# Side-chain recognition between a minibinder and Imm3

The target was the immunity protein Imm3 from Bacteroides.

Target sequence: MYEEDYFMKLIQEFFQALDKAIHGKKSLDNPSDQENCVSDLYGSYFQADSAFFYGYDVMTILGFLRERCEEQDLPMMIEMISELFYQDALLKTDDALKNNLLEKALFFLSYLDEQSDTYSVERKDKIALIKRMLGRE

Starting minibinder sequence: QHHSRRGSKAEKRRQLYALFREALAALSRRRRAEEEGEEGEESEEIDEMLAQLKAEMAEVEAELSQ

Computed backbone of the complex, before any changes:
Amino acid sequence: MYEEDYFMKLIQEFFQALDKAIHGKKSLDNPSDQENCVSDLYGSYFQADSAFFYGYDVMTILGFLRERCEEQDLPMMIEMISELFYQDALLKTDDALKNNLLEKALFFLSYLDEQSDTYSVERKDKIALIKRMLGRE
Amino acid sequence: QHHSRRGSKAEKRRQLYALFREALAALSRRRRAEEEGEEGEESEEIDEMLAQLKAEMAEVEAELSQ
Repeated sequence: MYEEDYFMKLIQEFFQALDKAIHGKKSLDNPSDQENCVSDLYGSYFQADSAFFYGYDVMTILGFLRERCEEQDLPMMIEMISELFYQDALLKTDDALKNNLLEKALFFLSYLDEQSDTYSVERKDKIALIKRMLGRE
Repeated sequence: QHHSRRGSKAEKRRQLYALFREALAALSRRRRAEEEGEEGEESEEIDEMLAQLKAEMAEVEAELSQ
């Protein structure tokens, strides 16, 4: 479980690392390096490697995250992992893995949308986009 | 120094989370603009927004750590 101050710092570090991995000059010019940079973020920020997040179902992943943060921090942890799943999926050329990650991103974004009292246009737009990518619409 | 404080810390945490959500949204917009080959002007606006959000998050985090 993260200490309160450590988790707040972790959020900022994760954001900077993800931004650099996706939009860094080096990563944009070399797709293989970009994919590796993004897949390394699971181990760096979520206490399990990409093999765990790729291989286990969403309920197992959700339980794993709950055990590793305070309840008040869980929604933000889910925001983080849903974005990582989405951005990682965009880099995959293997359709099975890509769809696996998109399904996971969709699940966690939908989870947030159902738990939130606040309407988010950006989240709903992303959910719709992912559904289109999966062939639902 | 390390006391469990619900009121002030809870408000700052909510503020930090709101800023972080805005930062993620900006990141997604930037990614989409780059994939669509959009103008550099939009990318620059998003970069400025990201820098401002990062600075604001750092300020709130520093307040949480006092």

All structures and binding effects described here were computed, and none was measured.

## The edges of the interface

The first variant, R30D in helix 1 of the binder, was expected to be a weaker binder than the starting design. The arginine had rested against target H23, whereas with aspartate the binder could not be placed reliably. A short, negative side chain may have been a poor match for a site that also held the acidic target residue D19.

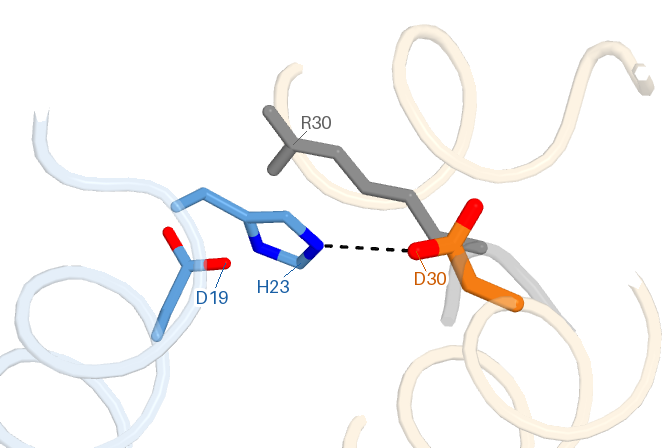
R30D beside target D19 and H23, with the old side chain in gray, the new one in orange and target residues in blue. In every panel, a dashed line is a polar contact in that particular model; the text follows the consensus of the predictions, so the two can differ.

K9R, near the beginning of the same helix, left predicted affinity about where it was. The lysine had formed a salt bridge with target D5, and the arginine reached both E4 and D5. Elsewhere, binder R32 came close to the like charge of target R132. The added ion pairing brought no net benefit, and the starting design remained the current lead.

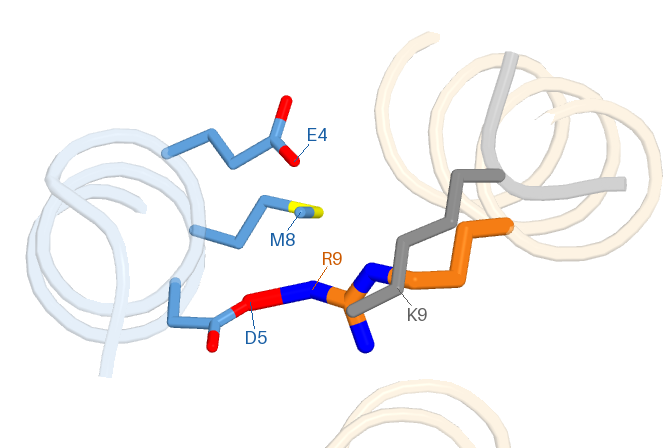
K9R with target E4, D5 and M8.

In helix 2, M57Y produced a predicted loss. The methionine had only grazed target Q12, yet the tyrosine variant had no dependable binding arrangement. A rigid aromatic ring may have been harder to accommodate than a flexible chain, although no reliable contacts were available to confirm this.

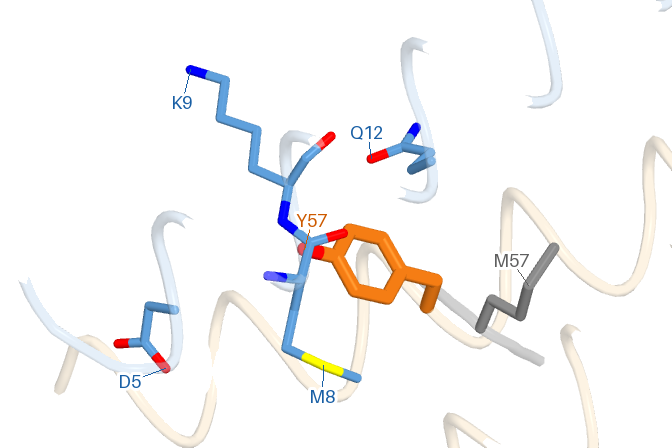
M57Y with target D5, M8, K9 and Q12.

## Helix 1 near target M8 and D73

Predicted binding was essentially unchanged by Y17A. The tyrosine had lain against target M8, I11 and M76 and formed a hydrogen bond with D73, while alanine kept only a faint contact with M76. Despite its extensive contacts, the ring apparently contributed little on balance.

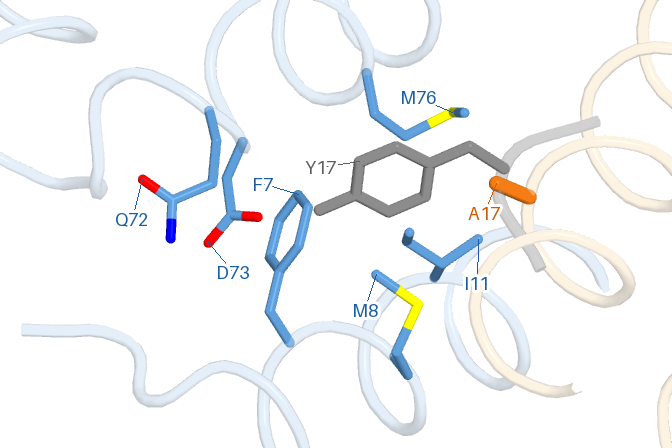
Y17A with target F7, M8, I11, Q72, D73 and M76.

Y17T+E61H, with a replacement in each helix, was expected neither to help nor to hurt. Threonine merely brushed target M8 and M76, and histidine lay against target K9 as well as Q12, the glutamate's former partner. Binder R13 also shifted a salt bridge from target E4 to D5. The tyrosine again looked dispensable, though the two replacements could have offset each other.

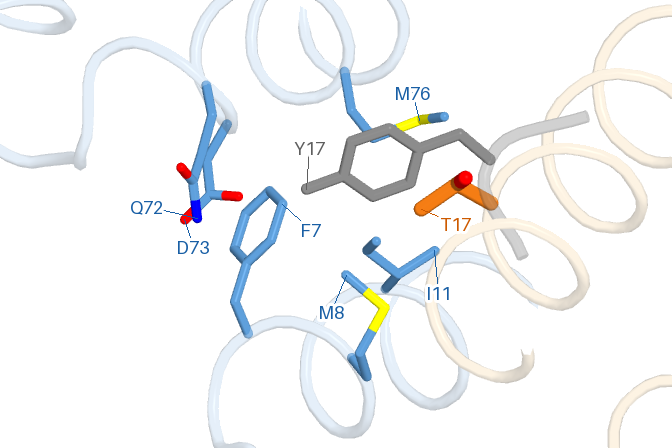
Y17T with target F7, M8, I11, Q72, D73 and M76.

The charge reversal R13E made little difference to predicted affinity. The arginine had formed salt bridges with target E4 and D73 and a hydrogen bond with Q72. Glutamate gave these up and put a negative charge near target E4, while staying in contact with E4 and M8. The contacts did not explain this tolerance, although salt bridges at a protein surface often yield little once the cost of displacing water is paid.

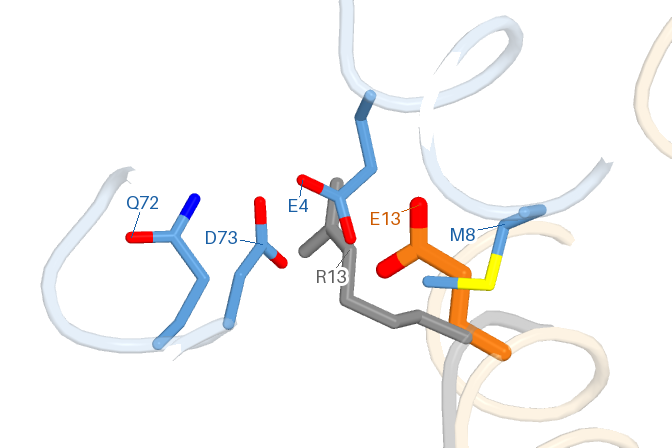
R13E with target E4, M8, Q72 and D73.

With R13Y+A25L, both in helix 1, predicted binding was far weaker. In the current lead, R13 had engaged the target's acidic patch and A25 had sat against target E122, but the variant could not be positioned with confidence. Either an aromatic ring among acidic residues or a bulkier hydrophobic group beside E122 could have been responsible. None of the replacements so far was carried forward.

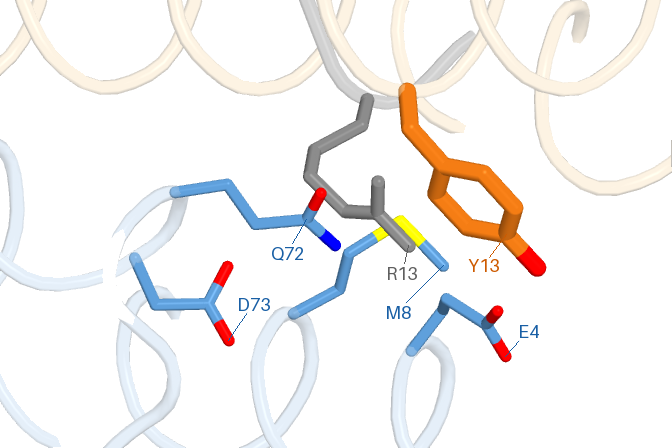
R13Y with target E4, M8, Q72 and D73.

## Helix 1 near target H23 and Q87

R31S increased predicted affinity, and this variant became the current lead. The arginine had formed a hydrogen bond with target Q87 and leaned on L90. Serine preserved the hydrogen bond without the leucine contact. A small polar group seemed sufficient here, perhaps because it satisfied Q87 without immobilizing a long, charged chain beside a hydrophobic residue.

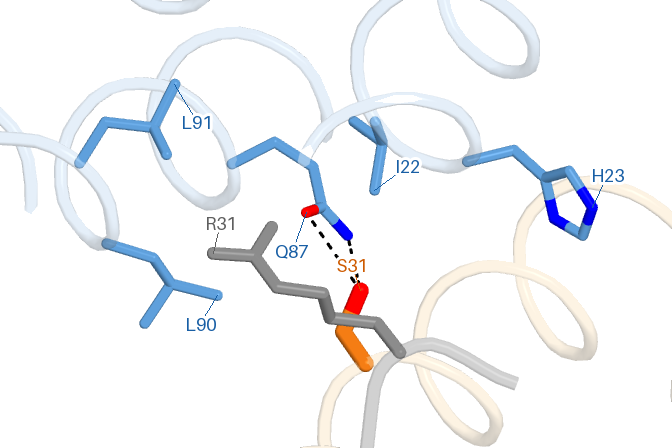
R31S with target I22, H23, Q87, L90 and L91.

At the neighboring position, R30T was expected to hurt. In the current lead, arginine both lay against target H23 and formed a hydrogen bond with it, and threonine kept the contact without the bond. Binder R29 gained a salt bridge with target E122, but the binder lost the link from its K9 to target D5 and some packing around target F15 and D19. Together with R30D, this suggested that the site favored arginine's reach or positive charge, and R30 was retained.

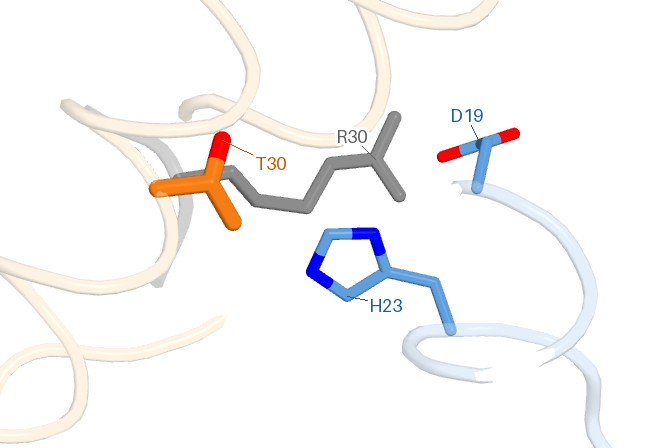
R30T with target D19 and H23.

## The surface around target Q12 and F15

E61H, now tested without a replacement at position 17, had no appreciable effect on predicted binding. The glutamate of the current lead touched target K9 and Q12, and histidine did the same while adding a hydrogen bond to Q12. That bond may simply have replaced comparable bonds to water. The replacement was not kept.

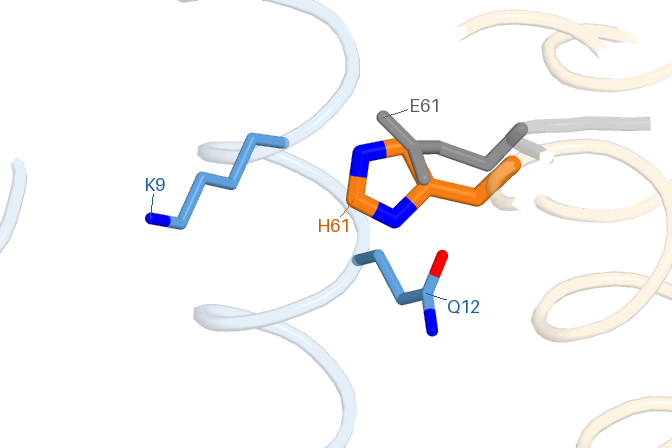
E61H with target K9 and Q12.

Predicted affinity decreased with M57S. In the current lead the methionine lay against target F15, whereas serine only skimmed M8 and Q12. Among other shifts, binder K54 lost contact with target F15 while binder I46 gained it. Since both tyrosine and serine had been unfavorable, position 57 appeared to suit a flexible, nonpolar chain of moderate size.

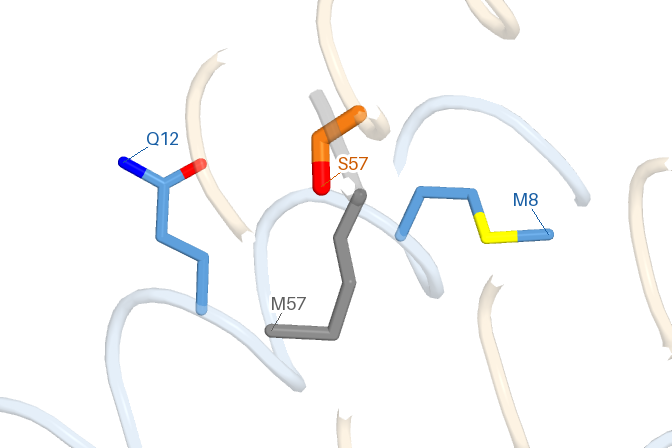
M57S with target M8 and Q12, the old binder laid onto the new pose.

F20M+M57K was expected to be a weaker binder than the current lead. At position 20 in helix 1, methionine met the same target residues as phenylalanine had: I11, F15 and M76. Lysine at position 57 traded contact with target F15 for contact with Q12 and a salt bridge to E13, and binder K54 also lost its hold on F15. Poorer hydrophobic packing was a plausible cause, but the effects of the two replacements could not be separated.

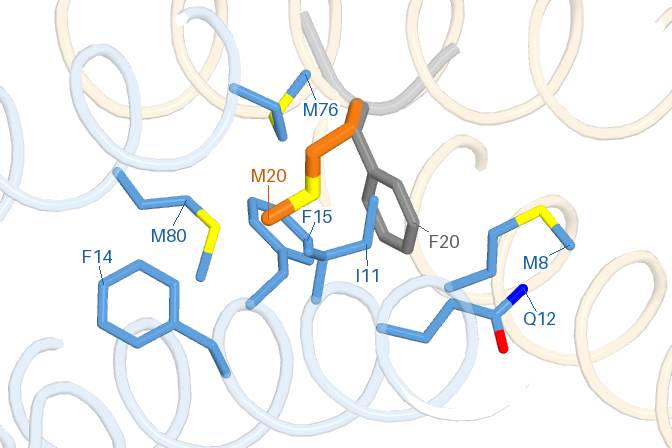
F20M with target M8, I11, Q12, F14, F15, M76 and M80.

L27P+K54N brought a large predicted loss. L27 in helix 1 had nestled among target F15, L18, D19 and I22, and K54 in helix 2 had lain along F15 while pairing with D19. No trustworthy arrangement emerged for the variant. Proline, which lacks the backbone amide hydrogen used in helical bonding, may have distorted helix 1, and asparagine offered neither the length nor the charge of lysine. Either or both could have mattered.

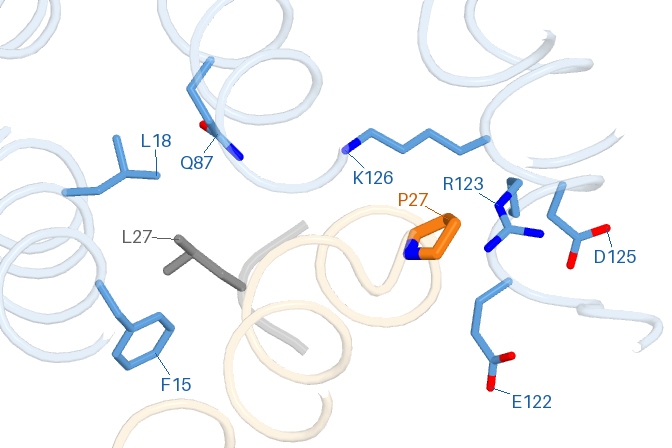
L27P with target F15, L18, Q87, E122, R123, D125 and K126, the variant laid onto the earlier design's pose.

E61V gave a predicted gain and joined R31S in the current lead. Valine touched target K9 and Q12, just as glutamate had. Binder K9 gained packing against target D5, while binder Y17 and L27 lost contact with target M8 and D19, respectively. These changes offered no clear explanation, but a compact nonpolar group may have fitted the hydrocarbon portions of target K9 and Q12 better than glutamate or histidine did.

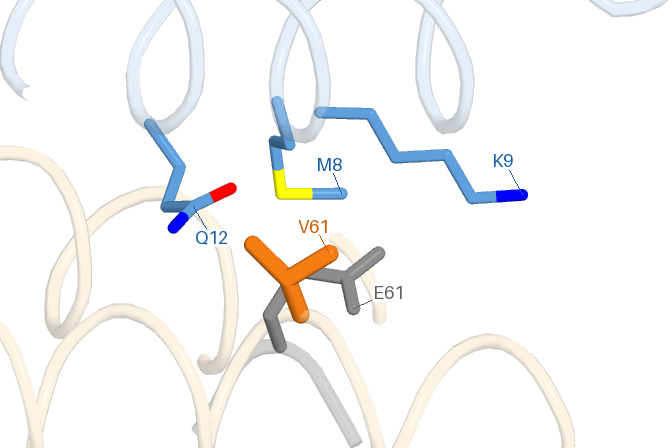
E61V with target M8, K9 and Q12.

## The flanks of the hydrophobic center

R13M, in helix 1, weakened predicted binding and was not kept. Methionine touched target E4 and M8 but could not reproduce the arginine's salt bridge with E4. That bridge alone was an incomplete explanation, because R13E had removed it from the starting design without penalty. The position may have preferred a charged, well-hydrated side chain of either sign, or its role may have changed as the design did.

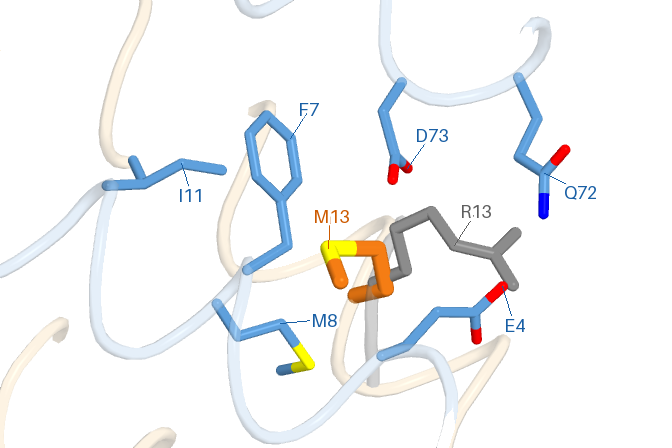
R13M with target E4, F7, M8, I11, Q72 and D73.

Farther along helix 1, S28T was expected to help and was carried into the current lead. Serine had formed hydrogen bonds with target E83 and K126. Threonine kept only the bond to K126 but also packed against that lysine, while binder K9 lost its packing against target D5. The added methyl group plausibly supplied a close fit worth more than the missing hydrogen bond.

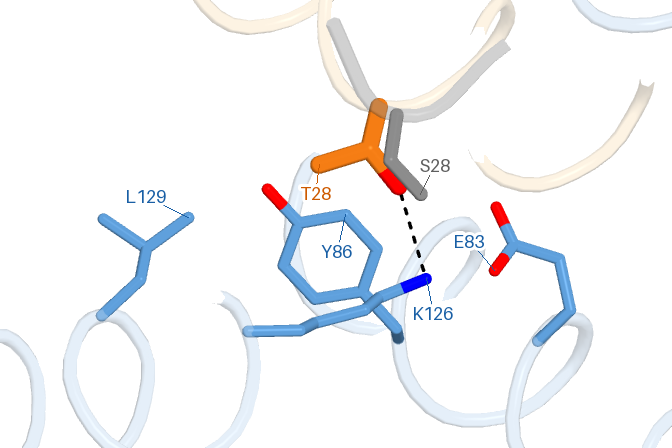
S28T with target E83, Y86, K126 and L129.

Predicted affinity decreased sharply with V61M in helix 2. Valine had sat against target K9 and Q12, whereas methionine contacted M8 and K9. Binder L16 and L24 lost their contacts with target I11 and F15, respectively, although binder L27 and T28 gained others. The longer chain may have shifted the binder on the target's hydrophobic surface, and valine stayed.

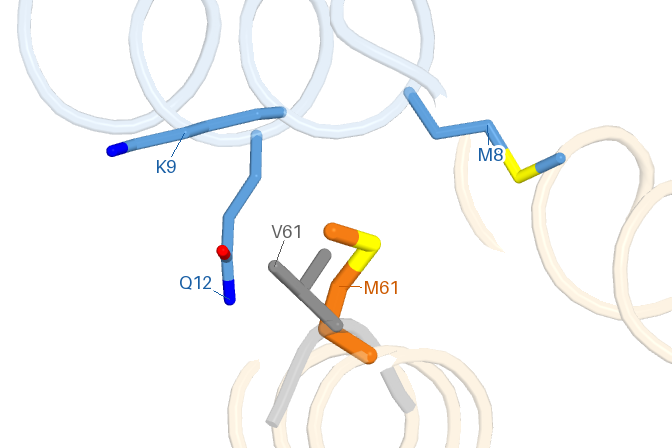
V61M with target M8, K9 and Q12.

Y17I+M49E was expected to be a stronger binder and became the current lead. In helix 1, tyrosine had touched target I11 and M76, and isoleucine lay against M8 and M76. Position 49 in helix 2 had no persistent target contact with either side chain. Binder K54 and M57 gained packing against target D19 and Q12, respectively, while binder L16 lost target I11 and binder R30 lost its polar links to target D19 and H23. Isoleucine may have suited the methionine-rich surface, or glutamate may have acted indirectly through the binder's helix, but neither was tested alone.

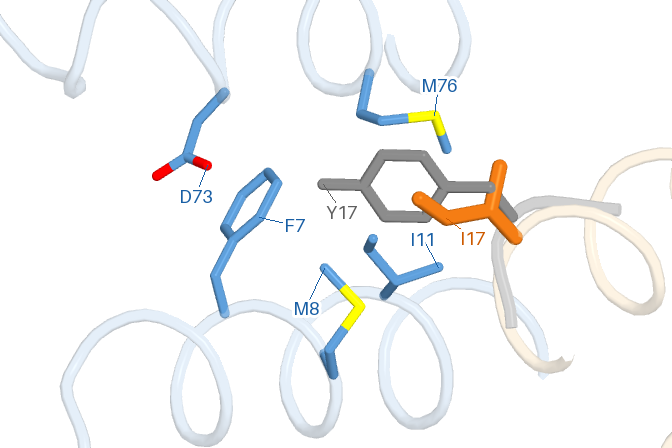
Y17I with target F7, M8, I11, D73 and M76.

## The interface as a whole

The best design overall carried Y17I+S28T+R31S+M49E+E61V. Its predicted binding was far stronger than that of the starting design, and its interface was modelled with confidence.

Final minibinder sequence: QHHSRRGSKAEKRRQLIALFREALAALTRRSRAEEEGEEGEESEEIDEELAQLKAEMAEVVAELSQ

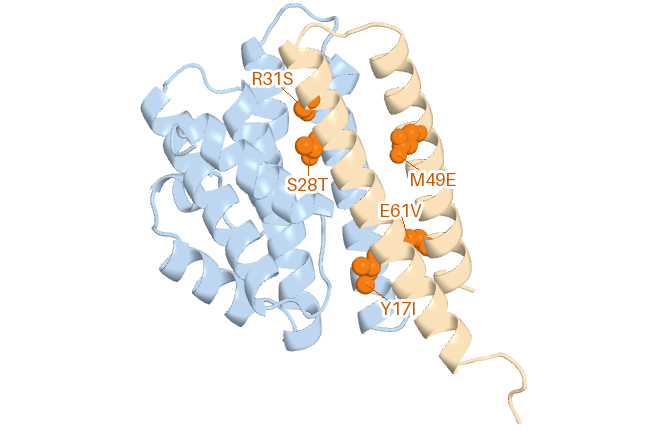
The whole final complex, with the target in pale blue, the binder in pale orange and the side chains that differ from the start as orange spheres.

The predictions favored a binder that covered the target's hydrophobic surface around F15 with both helices. Binder F20 lay among target I11, F14, F15, M76 and M80, while binder A23, L24, L27, L50, K54 and M57 surrounded F15, with K54 also pairing with target D19. Single replacements supported a flexible, nonpolar methionine at position 57. The evidence for an aromatic ring at 20, leucine at 27 and lysine at 54 came only from contacts and paired replacements.

Around this center, the predictions favored compact side chains on the binder: valine at 61 against target K9 and Q12, threonine at 28 against target K126, and serine at 31 bonded to target Q87. Arginine was preferred at 30 beside target H23, and a charged residue appeared to suit position 13. Position 17 did not need an aromatic ring, and isoleucine was favored there in combination with glutamate at 49.

The predictions argued against aspartate or threonine at 30, tyrosine or serine at 57, and methionine at 13 or especially at 61. They also disfavored F20M+M57K and, strongly, R13Y+A25L and L27P+K54N. Extra salt bridges or hydrogen bonds at the edges did not by themselves raise predicted affinity, which appeared to depend more on how well each side chain fitted its site.